The binder covers a patch of the target built around the exposed edge of a β-strand, with a short stretch of helix on one side and several loops around it. The patch is rich in positively charged and histidine side chains, interspersed with a tryptophan and a few aliphatic residues. The target is an acyl-CoA thioesterase from a Deltaproteobacteria bacterium, one of the enzymes that split the thioester bond of acyl-CoA. The binder is an 82-residue minibinder. Everything below, structures and binding outcomes alike, was computed; nothing was measured.

Target sequence: MSQSSLHRCEVELVVPFHDVDAMQVVWHGHYLKYFEIARALLFDQAGIDLYKYHAESGYLFPVVRTSIKHIHPLRYRDRFVCAARVAELRRKIVVDFEIRLAEGGTLCARGRTEQVAIRSHDFKLELAVPDYIRRAMGGGDDN

Starting binder sequence: DEEIDITFEGEPNTEEVLQYVEQFLRKPDISGDDVREILEDVESILKSLPPVFIQRFKLSLRFGEDDEFWVDIEIVPLDPDD

Backbone model:
């Protein structure tokens, strides 16, 4: 049985100097930035560039909800893995995230983002995620 | 656990969000950098949306066991089916 119905990716990152406070302990809401990097890779792997799709289709995909649970702080120069996984693609694009230290696998954060589709010229909310996106990221006929 | 919620009708005034967040994040373990981070996240979400799209803006903060806390930022869009 194929596992193509759920897309997942990981990206390894290093906490940069600008993300640390004076105590050298990085606790940062920069997790949204890290999530954005992983989410872009998730779309790229499915062959979707939401910016290019906007130019071709007239849709925008704003984030309308973010949730972050902060569990263990990241520190300067920590290497970590940000994992992103598609959780839902019907009415919203829902992506779940985990951040773990690369060494040891300590869970640092969990997150979720929700995006909706709106028409760019009149900002009308669409009732469903466009078919192109659902097919590319949801695995299509392998359901 | 403590849970603190605030809701704004329409697009929130950034100064009001700051004042509210600062009052609730003055616990000994929360820094000014933490407040700034939350505000940057709020601003990032708001920049991606036209103001007329926002029916309500919700910010929820939840404090769990010693080192854990949760931040939830939600835009309730104008829905013509409401």
């Amino acid at each position: 049985m194929s596992q193509s119905s759920l897309h997942r990716c990981e990206v390894e990152l290093v906490v940069p100097f600008h993300d640390v406070d004076a105590m050298q302990v990085v606790w940062h809401g920069h997790y949204l930035k890290y999530f954005e990097i992983a989410r872009a890779l998730l779309f790229d792997q499915a062959g979707i560039d939401l910016y290019k799709y906007h130019a071709e289709s007239g849709y925008l995909f704003p984030v309308v909800r973010t949730s972050i649970k902060h569990i263990h702080p990241l520190r300067y120069r920590d290497r970590f893995v940000c994992a992103a996984r598609v959780a839902e693609l019907r009415r919203k694009i829902v992506v779940d995230f985990e951040i773990r230290l690369a060494e040891g696998g300590t869970l640092c954060a969990r997150g979720r983002t929700e995006q909706v589709a709106i028409r760019s010229h009149d900002f009308k909310l669409e009732l469903a995620v466009p078919d192109y996106i659902r097919r590319a990221m949801g695995g299509g006929d392998d359901n | 656990d403590e849970e603190i919620d605030i809701t704004f009708e329409g697009e929130p005034n950034t100064e009001e969000v700051l004042q509210y967040v600062e009052q609730f994040l003055r616990k000994p373990d929360i820094s000014g950098d933490d407040v700034r981070e939350i505000l940057e996240d709020v601003e990032s979400i708001l920049k991606s949306l036209p103001p007329v799209f926002i029916q309500r803006f919700k910010l929820s903060l939840r404090f769990g066991e010693d080192d854990e806390f949760w931040v939830d930022i939600e835009i309730v869009p104008l829905d013509p089916d409401d």

In the starting model, binder strand 3 (E68 to I75) lay along target strand V64 to H70 and paired with it through backbone H-bonds. Between those bonds, binder side chains reached target charges: E68 formed a salt bridge with K69, and D72 formed one with R65. Binder helix 2 sat over the target's W27, H28, G29 and L32, with I45 on T66. A binder loop, including P50 and F53, covered P62, V64, I118, L125 and F123. Each variant below was built on the running best, which at first was this starting design.

## Trial 1: D72N

The mutation was in the middle of binder strand 3. D72 made a salt bridge with the target's R65 and an H-bond to S67. Asparagine has nearly the same size and shape but no charge.

Affinity of the binder for the target following D72N, with the running best as reference, was predicted to decrease by a large margin. The starting design remained the running best. In the model, N72 still formed H-bonds to both R65 and S67, so what disappeared was the salt bridge. The likely reason is the lost negative charge opposite an arginine.

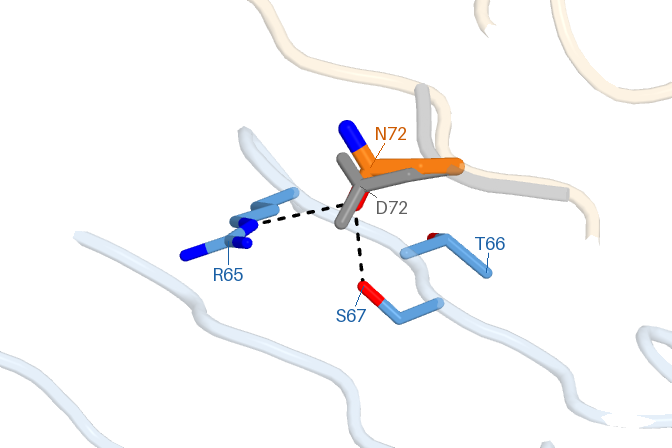
Close-up of D72N near target residues R65, T66 and S67, with the old side chain in gray, the new one in orange and the target's residues in blue. Each close-up shows one of several predicted models, with close polar atoms joined by dashes; a bond that most other predictions lack is treated as absent in the text.

## Trial 2: P28N

P28 lay at the end of binder helix 1, away from the interface, and had no steady contact with the target. The mutation exchanged a rigid, ring-closed residue for a flexible polar one.

The P28N variant was predicted to engage the target more strongly than the running best did, and it became the new running best. N28 made no steady target contact either. The one gain was distant, with the binder's D81 now against the target's K124. The contacts do not explain the result; an effect through the binder's own fold is possible but was not shown.

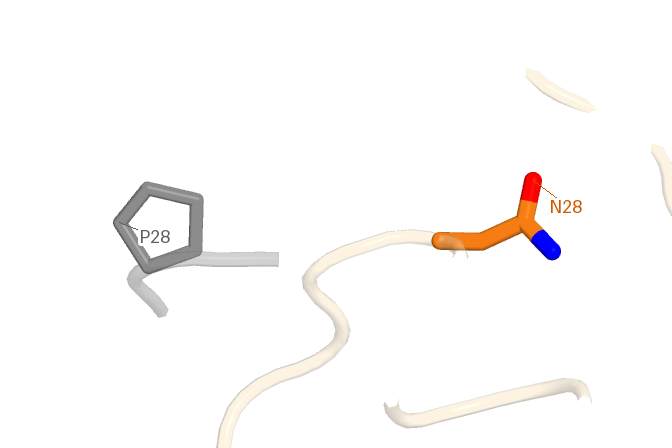
Close-up of P28N, with the old binder laid onto the new pose and no target residue close enough to be drawn.

## Trial 3: E37M

E37 sat on binder helix 2, where its side chain lay against the target's H28. Methionine is similar in length but uncharged and more hydrophobic.

With E37M in place, predicted binding to the target was about the same as for the running best, so the mutation was not carried forward. M37 kept the contact with H28. Elsewhere, E40 gained an H-bond to the backbone of H28 and D72 moved against S67, while F53 lost V64 and I118, and D81 lost K124. The likely reason for the small effect is that either side chain is long enough to cover the histidine.

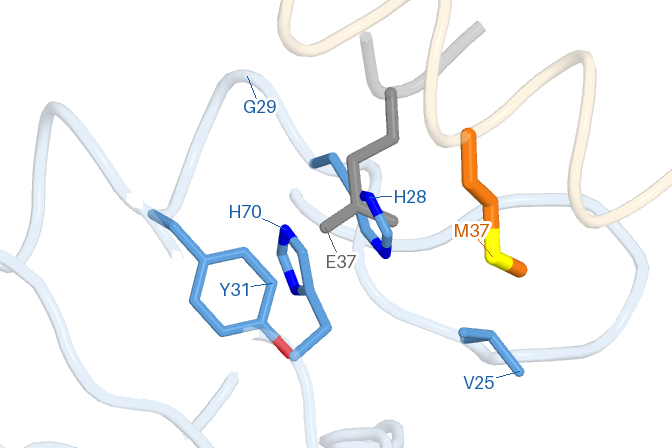
Close-up of E37M near target residues V25, H28, G29, Y31 and H70.

## Trial 4: I45Q

I45, also on binder helix 2, rested on the target's T66. The mutation replaced a greasy branched side chain with a polar one that can form H-bonds.

Affinity of the binder for the target following I45Q, with the running best as reference, was predicted to increase. The variant became the new running best, now carrying P28N and I45Q. Q45 formed an H-bond to T66 and packed against both T66 and I68. Nearby, E40 now formed H-bonds to H28, at both its side chain and its backbone, and D41 lay against H70. F53 and D81 lost the same contacts as in trial 3. A likely reason is that glutamine can satisfy the polar group of T66 while its carbon chain still covers the neighbouring surface.

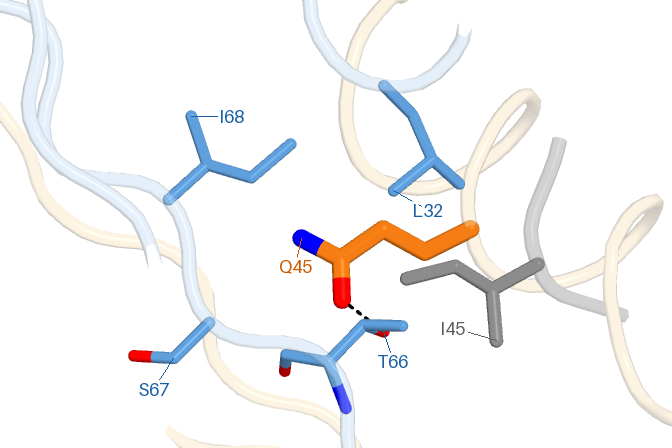
Close-up of I45Q near target residues L32, T66, S67 and I68, with the old binder laid onto the new pose.

## Trial 5: E43L/I73V

Two mutations were made together. E43, on helix 2, had no steady target contact. I73, on strand 3, paired with the target's T66 through its backbone. Leucine removed a charge at the first position, and valine trimmed one carbon at the second.

The E43L/I73V variant was predicted to engage the target about as strongly as the running best did, and the running best stayed as it was. L43 still touched nothing on the target, and V73 kept the backbone H-bonds to T66. The pose shifted, however: V42 moved against L32 and T66, and L49 against P62, while E40 lost its contacts with W27 and H28. These gains and losses may have offset one another, but the pair does not show what either mutation does alone.

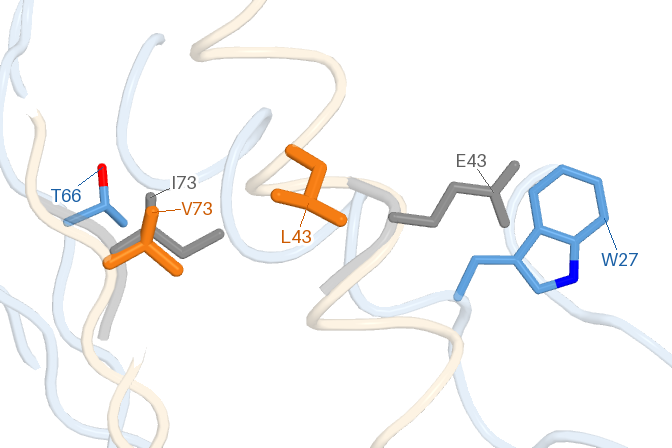
Close-up of I73V and E43L near target residues W27 and T66.

## Trial 6: S44W

S44 was a small residue on helix 2, close against the target's G29, with its side chain forming an H-bond to the G29 backbone. Tryptophan is the largest side chain available.

With S44W in place, predicted binding to the target was weaker than for the running best, and the mutation was dropped. W44 had no steady target contact. E40 lost its H-bonds to H28, and D41 moved from H70 to H28. The likely reason is size: a bulky ring system cannot easily occupy a place where serine sat directly on a glycine.

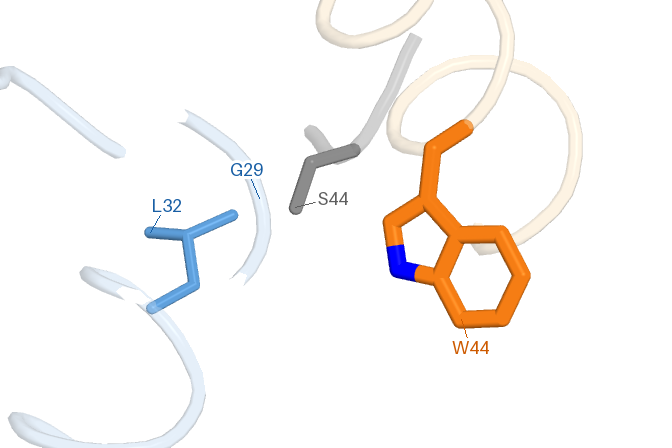
Close-up of S44W near target residues G29 and L32.

## Trial 7: F69W

F69, on strand 3, packed its ring against the target's H28 and H70, and its backbone formed H-bonds with the backbone of H70. The mutation kept an aromatic side chain but made it larger.

Affinity of the binder for the target following F69W, with the running best as reference, was predicted to decrease. The running best was unchanged. W69 kept every contact F69 had made, and E68 additionally packed against K69. The contacts therefore do not explain the drop, though the larger ring may simply fit this spot less well.

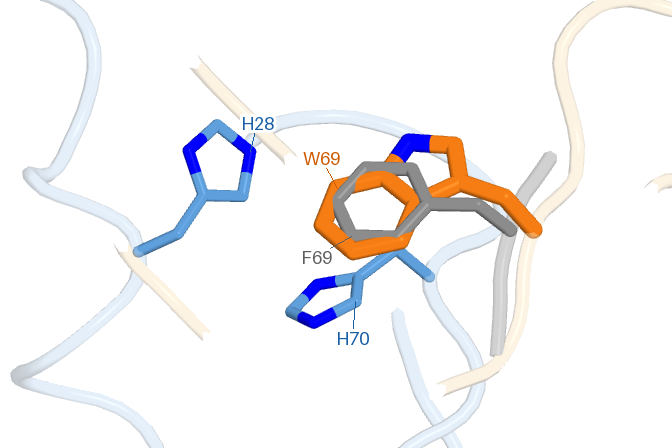
Close-up of F69W near target residues H28 and H70.

## Trial 8: E2K/E37M

E37M returned, this time with I45Q already in the running best and together with a second mutation. E2, on binder strand 1, had no steady target contact, and lysine reversed its charge. E37 still lay against the target's H28.

The E2K/E37M variant was predicted to engage the target more strongly than the running best did. It became the new running best, with P28N, I45Q, E2K and E37M. K2 remained free of the target, and M37 again covered H28. The contacts do not explain the gain. E37M alone had made little difference in trial 3, but that was before I45Q, so the improvement cannot be assigned to E2K, to E37M or to the combination.

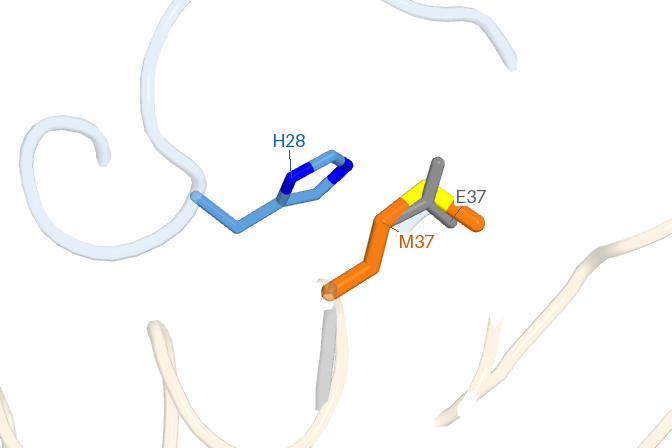
Close-up of E37M, from the E2K/E37M variant, near target residue H28.

## Trial 9: F69L

F69 was mutated again, this time to an aliphatic side chain. In the running best it still packed on the target's H28 and H70 and paired with H70 through its backbone.

With F69L in place, predicted binding to the target was weaker than for the running best, which was retained. L69 kept the backbone H-bonds but no longer packed on either histidine. On helix 2, E40 lost W27 and its H-bond to the H28 backbone, and D41 lost its packing on H70. The likely reason is the missing aromatic ring, which had a flat face to offer the two histidines.

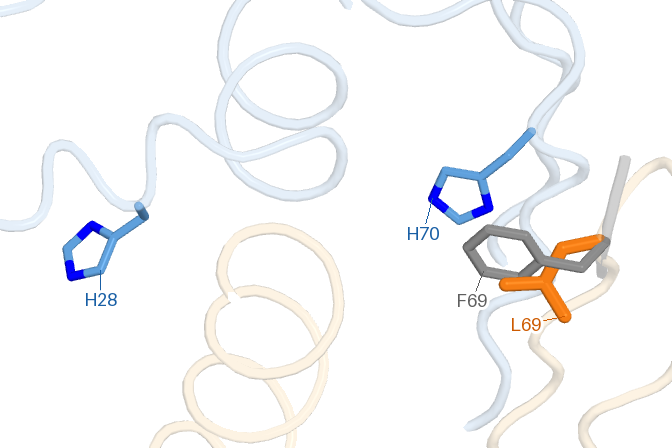
Close-up of F69L near target residues H28 and H70.

## Trial 10: D41Q

D41, on helix 2, formed an H-bond to the target's H70 and packed against it. Glutamine is longer and neutral.

Affinity of the binder for the target following D41Q, with the running best as reference, was predicted to decrease, and the mutation was not kept. Q41 turned to L32 and left H70 without its partner, while E40 lost its contacts with H28. The likely reason is the loss of a polar, negatively charged partner for the histidine.

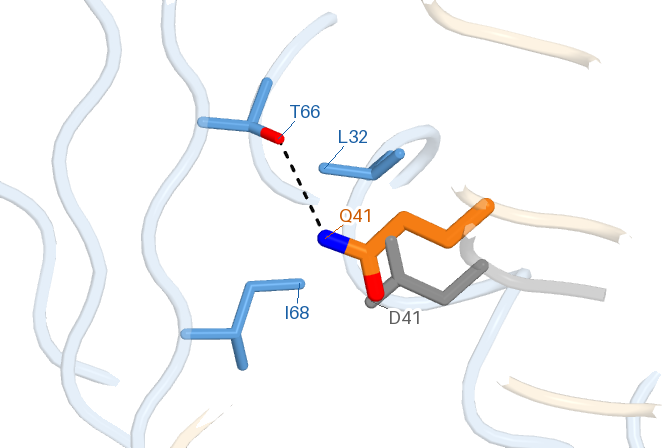
Close-up of D41Q near target residues L32, T66 and I68, with the old binder laid onto the new pose.

## Trial 11: D41Q/E68D

D41Q was tried again, now with E68D. D41 touched H70 as before. E68, at the start of strand 3, made a salt bridge with the target's K69 and packed on I71; aspartate keeps the charge on a shorter side chain.

The D41Q/E68D variant was predicted to engage the target about as strongly as the running best did, so the running best stood. Here Q41 did form an H-bond to H70 and packed on H70 and I68, while D68 kept both the salt bridge and the I71 contact. R36 gained a salt bridge with D21, but S44 lost its H-bond to G29 and Q45 its H-bond to T66. The recovered H70 contact may be why this variant avoided the drop seen with D41Q alone. E68D was never tested by itself.

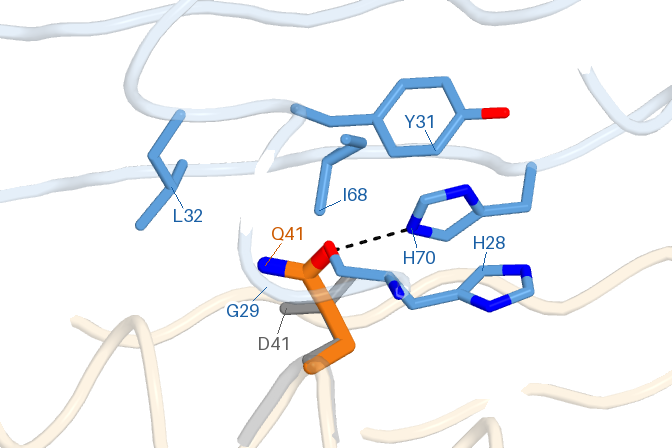
Close-up of D41Q, from the D41Q/E68D variant, near target residues H28, G29, Y31, L32, I68 and H70.

## Trial 12: F69D

A third mutation at F69 replaced the ring that packed on the target's H28 and H70 with a short, charged side chain.

With F69D in place, predicted binding to the target was far weaker than for the running best, which did not change. D69 kept the backbone H-bonds and some packing on H70 but lost H28. Around it, D41 lost its packing on H70, and Q45 its packing on T66 and I68. The likely reason is that a small acid cannot replace the ring's broad nonpolar surface, even beside histidines.

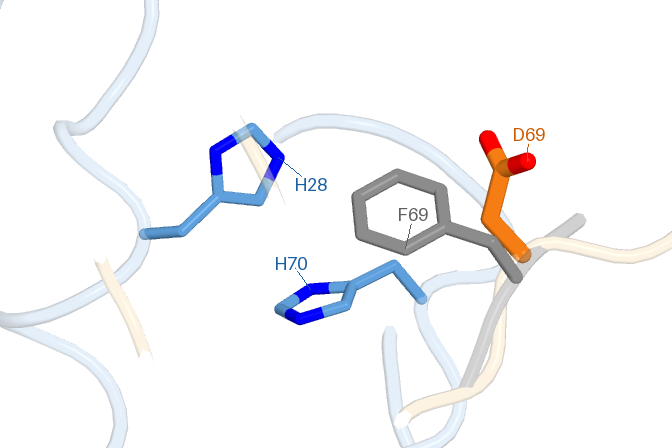
Close-up of F69D near target residues H28 and H70.

## Trial 13: Q45M

Q45, introduced in trial 4, formed an H-bond to the target's T66 and packed on T66 and I68. Methionine is about as long but cannot form that bond.

Affinity of the binder for the target following Q45M, with the running best as reference, was predicted to decrease, and Q45 was retained. M45 packed on T66 only. E40 also lost its side-chain contacts with H28, and P50 lost V63. The likely reason is the missing H-bond, which agrees with the predicted gain when glutamine replaced isoleucine here.

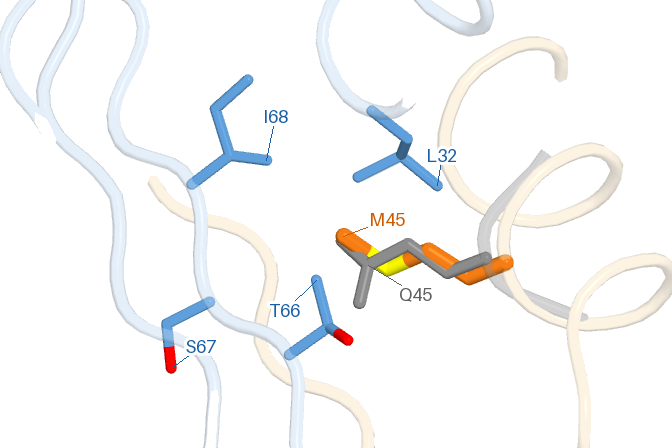
Close-up of Q45M near target residues L32, T66, S67 and I68.

## Trial 14: R36A

R36, on helix 2, came only marginally within reach of the target's D21. Alanine removed both its length and its charge.

The R36A variant was predicted to engage the target less strongly than the running best did, and R36 stayed. A36 touched nothing on the target. D41 gained packing on H28 and Q45 on L32, but E40 lost all its contacts with H28. That loss may account for the drop, although it is unclear why a change at position 36 would cause it.

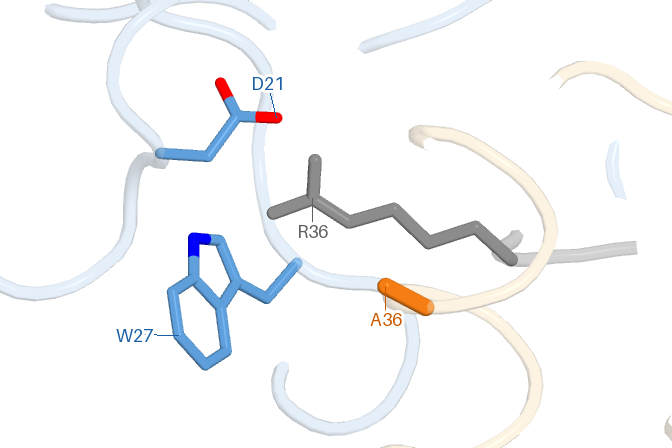
Close-up of R36A near target residues D21 and W27.

## Trial 15: E68K

E68 made the salt bridge with the target's K69 and packed on I71. Lysine kept the length but reversed the charge.

With E68K in place, predicted binding to the target was weaker than for the running best, so the mutation was set aside. K68 still packed on I71, but the salt bridge was gone. E74 gained one with R65, while E40 lost its contacts with H28. The likely reason is repulsion between two lysines where opposite charges had met.

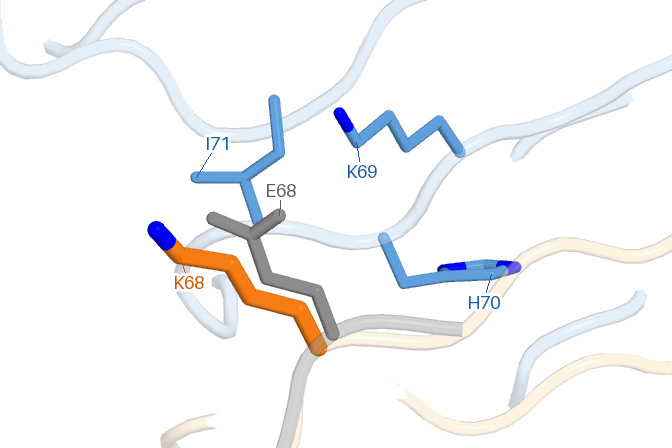
Close-up of E68K near target residues K69, H70 and I71.

## Trial 16: R36E

R36 was mutated again, this time to a long side chain of opposite charge, still near the target's D21.

Affinity of the binder for the target following R36E, with the running best as reference, was predicted to be maintained. The running best stayed in place. E36 had no steady target contact, and no other contact changed. Since reversing the charge cost nothing in the prediction, attraction between R36 and D21 probably contributed little, and the drop with R36A needs another explanation.

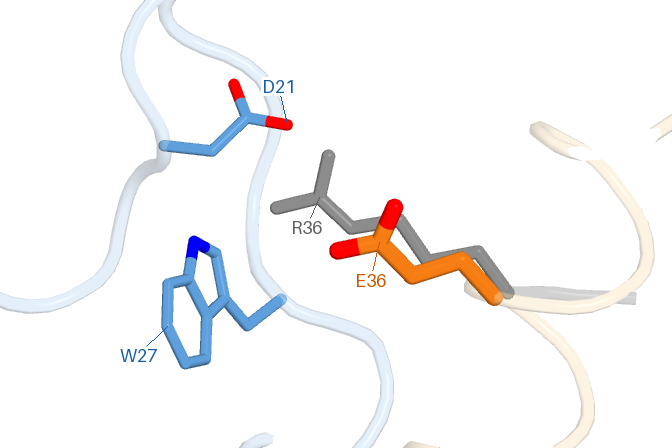
Close-up of R36E near target residues D21 and W27.

## Trial 17: E40S

E40, on helix 2, packed on the target's W27 and H28 and formed H-bonds to both the side chain and the backbone of H28. Serine is short and uncharged.

The E40S variant was predicted to engage the target less strongly than the running best did, and E40 was kept. S40 reached nothing on the target. D41 lost H70 and S44 lost its H-bond to G29, while Q45 gained L32, V52 gained I118 and F53 gained F123. The likely reason is length: serine is too short to replace the contacts glutamate made with W27 and H28.

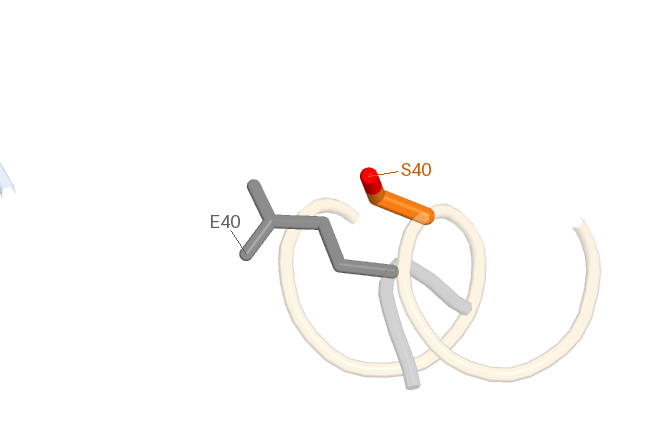
Close-up of E40S, with the old binder laid onto the new pose and no target residue close enough to be drawn.

## The final design

The overall best was the variant from trial 8, carrying E2K, P28N, E37M and I45Q. Its predicted binding was far stronger than that of the starting design, and its modelled interface was confident.

Final binder sequence: DKEIDITFEGEPNTEEVLQYVEQFLRKNDISGDDVRMILEDVESQLKSLPPVFIQRFKLSLRFGEDDEFWVDIEIVPLDPDD

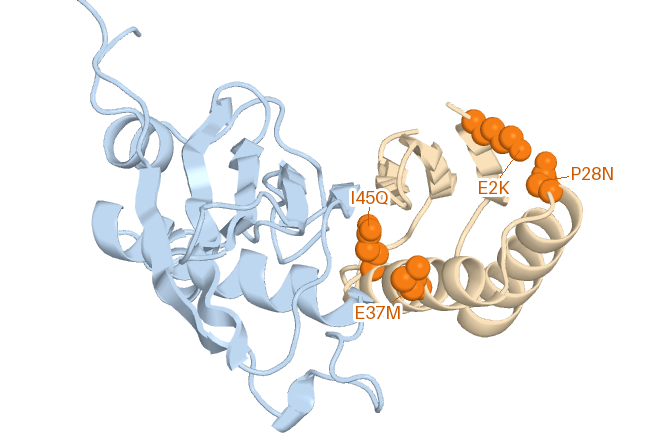
The whole final complex, with the target in pale blue, the binder in pale orange and the side chains that differ from the start as orange spheres.

## What this target wants from a binder

The predictions favor a binder strand paired with target strand V64 to H70, carrying acids that meet its positive charges. Position 72 needs aspartate opposite R65; even neutral asparagine was costly. Position 68 needs a negative charge opposite K69, and lysine should be avoided. Aspartate may serve there, but it was tested only alongside D41Q. Position 69 favors phenylalanine against H28 and H70: tryptophan and leucine were both predicted to be worse, and aspartate much worse.

On the helix, position 40 favors glutamate, long enough to reach W27 and H28. Position 41 favors aspartate facing H70; glutamine looked acceptable only together with E68D. Position 44 should stay small beside G29, as the tryptophan variant suggests. Position 45 favors glutamine, which can both bond to T66 and pack around it, over isoleucine or methionine. Position 37 accepts glutamate or methionine over H28.

Away from the main contacts, the lessons are less certain. P28N was predicted to help on its own, for reasons the contacts do not show. E2K helped only in company with E37M, so its own share is unknown. Position 36 tolerated glutamate but not alanine, and E43L/I73V made little difference as a pair.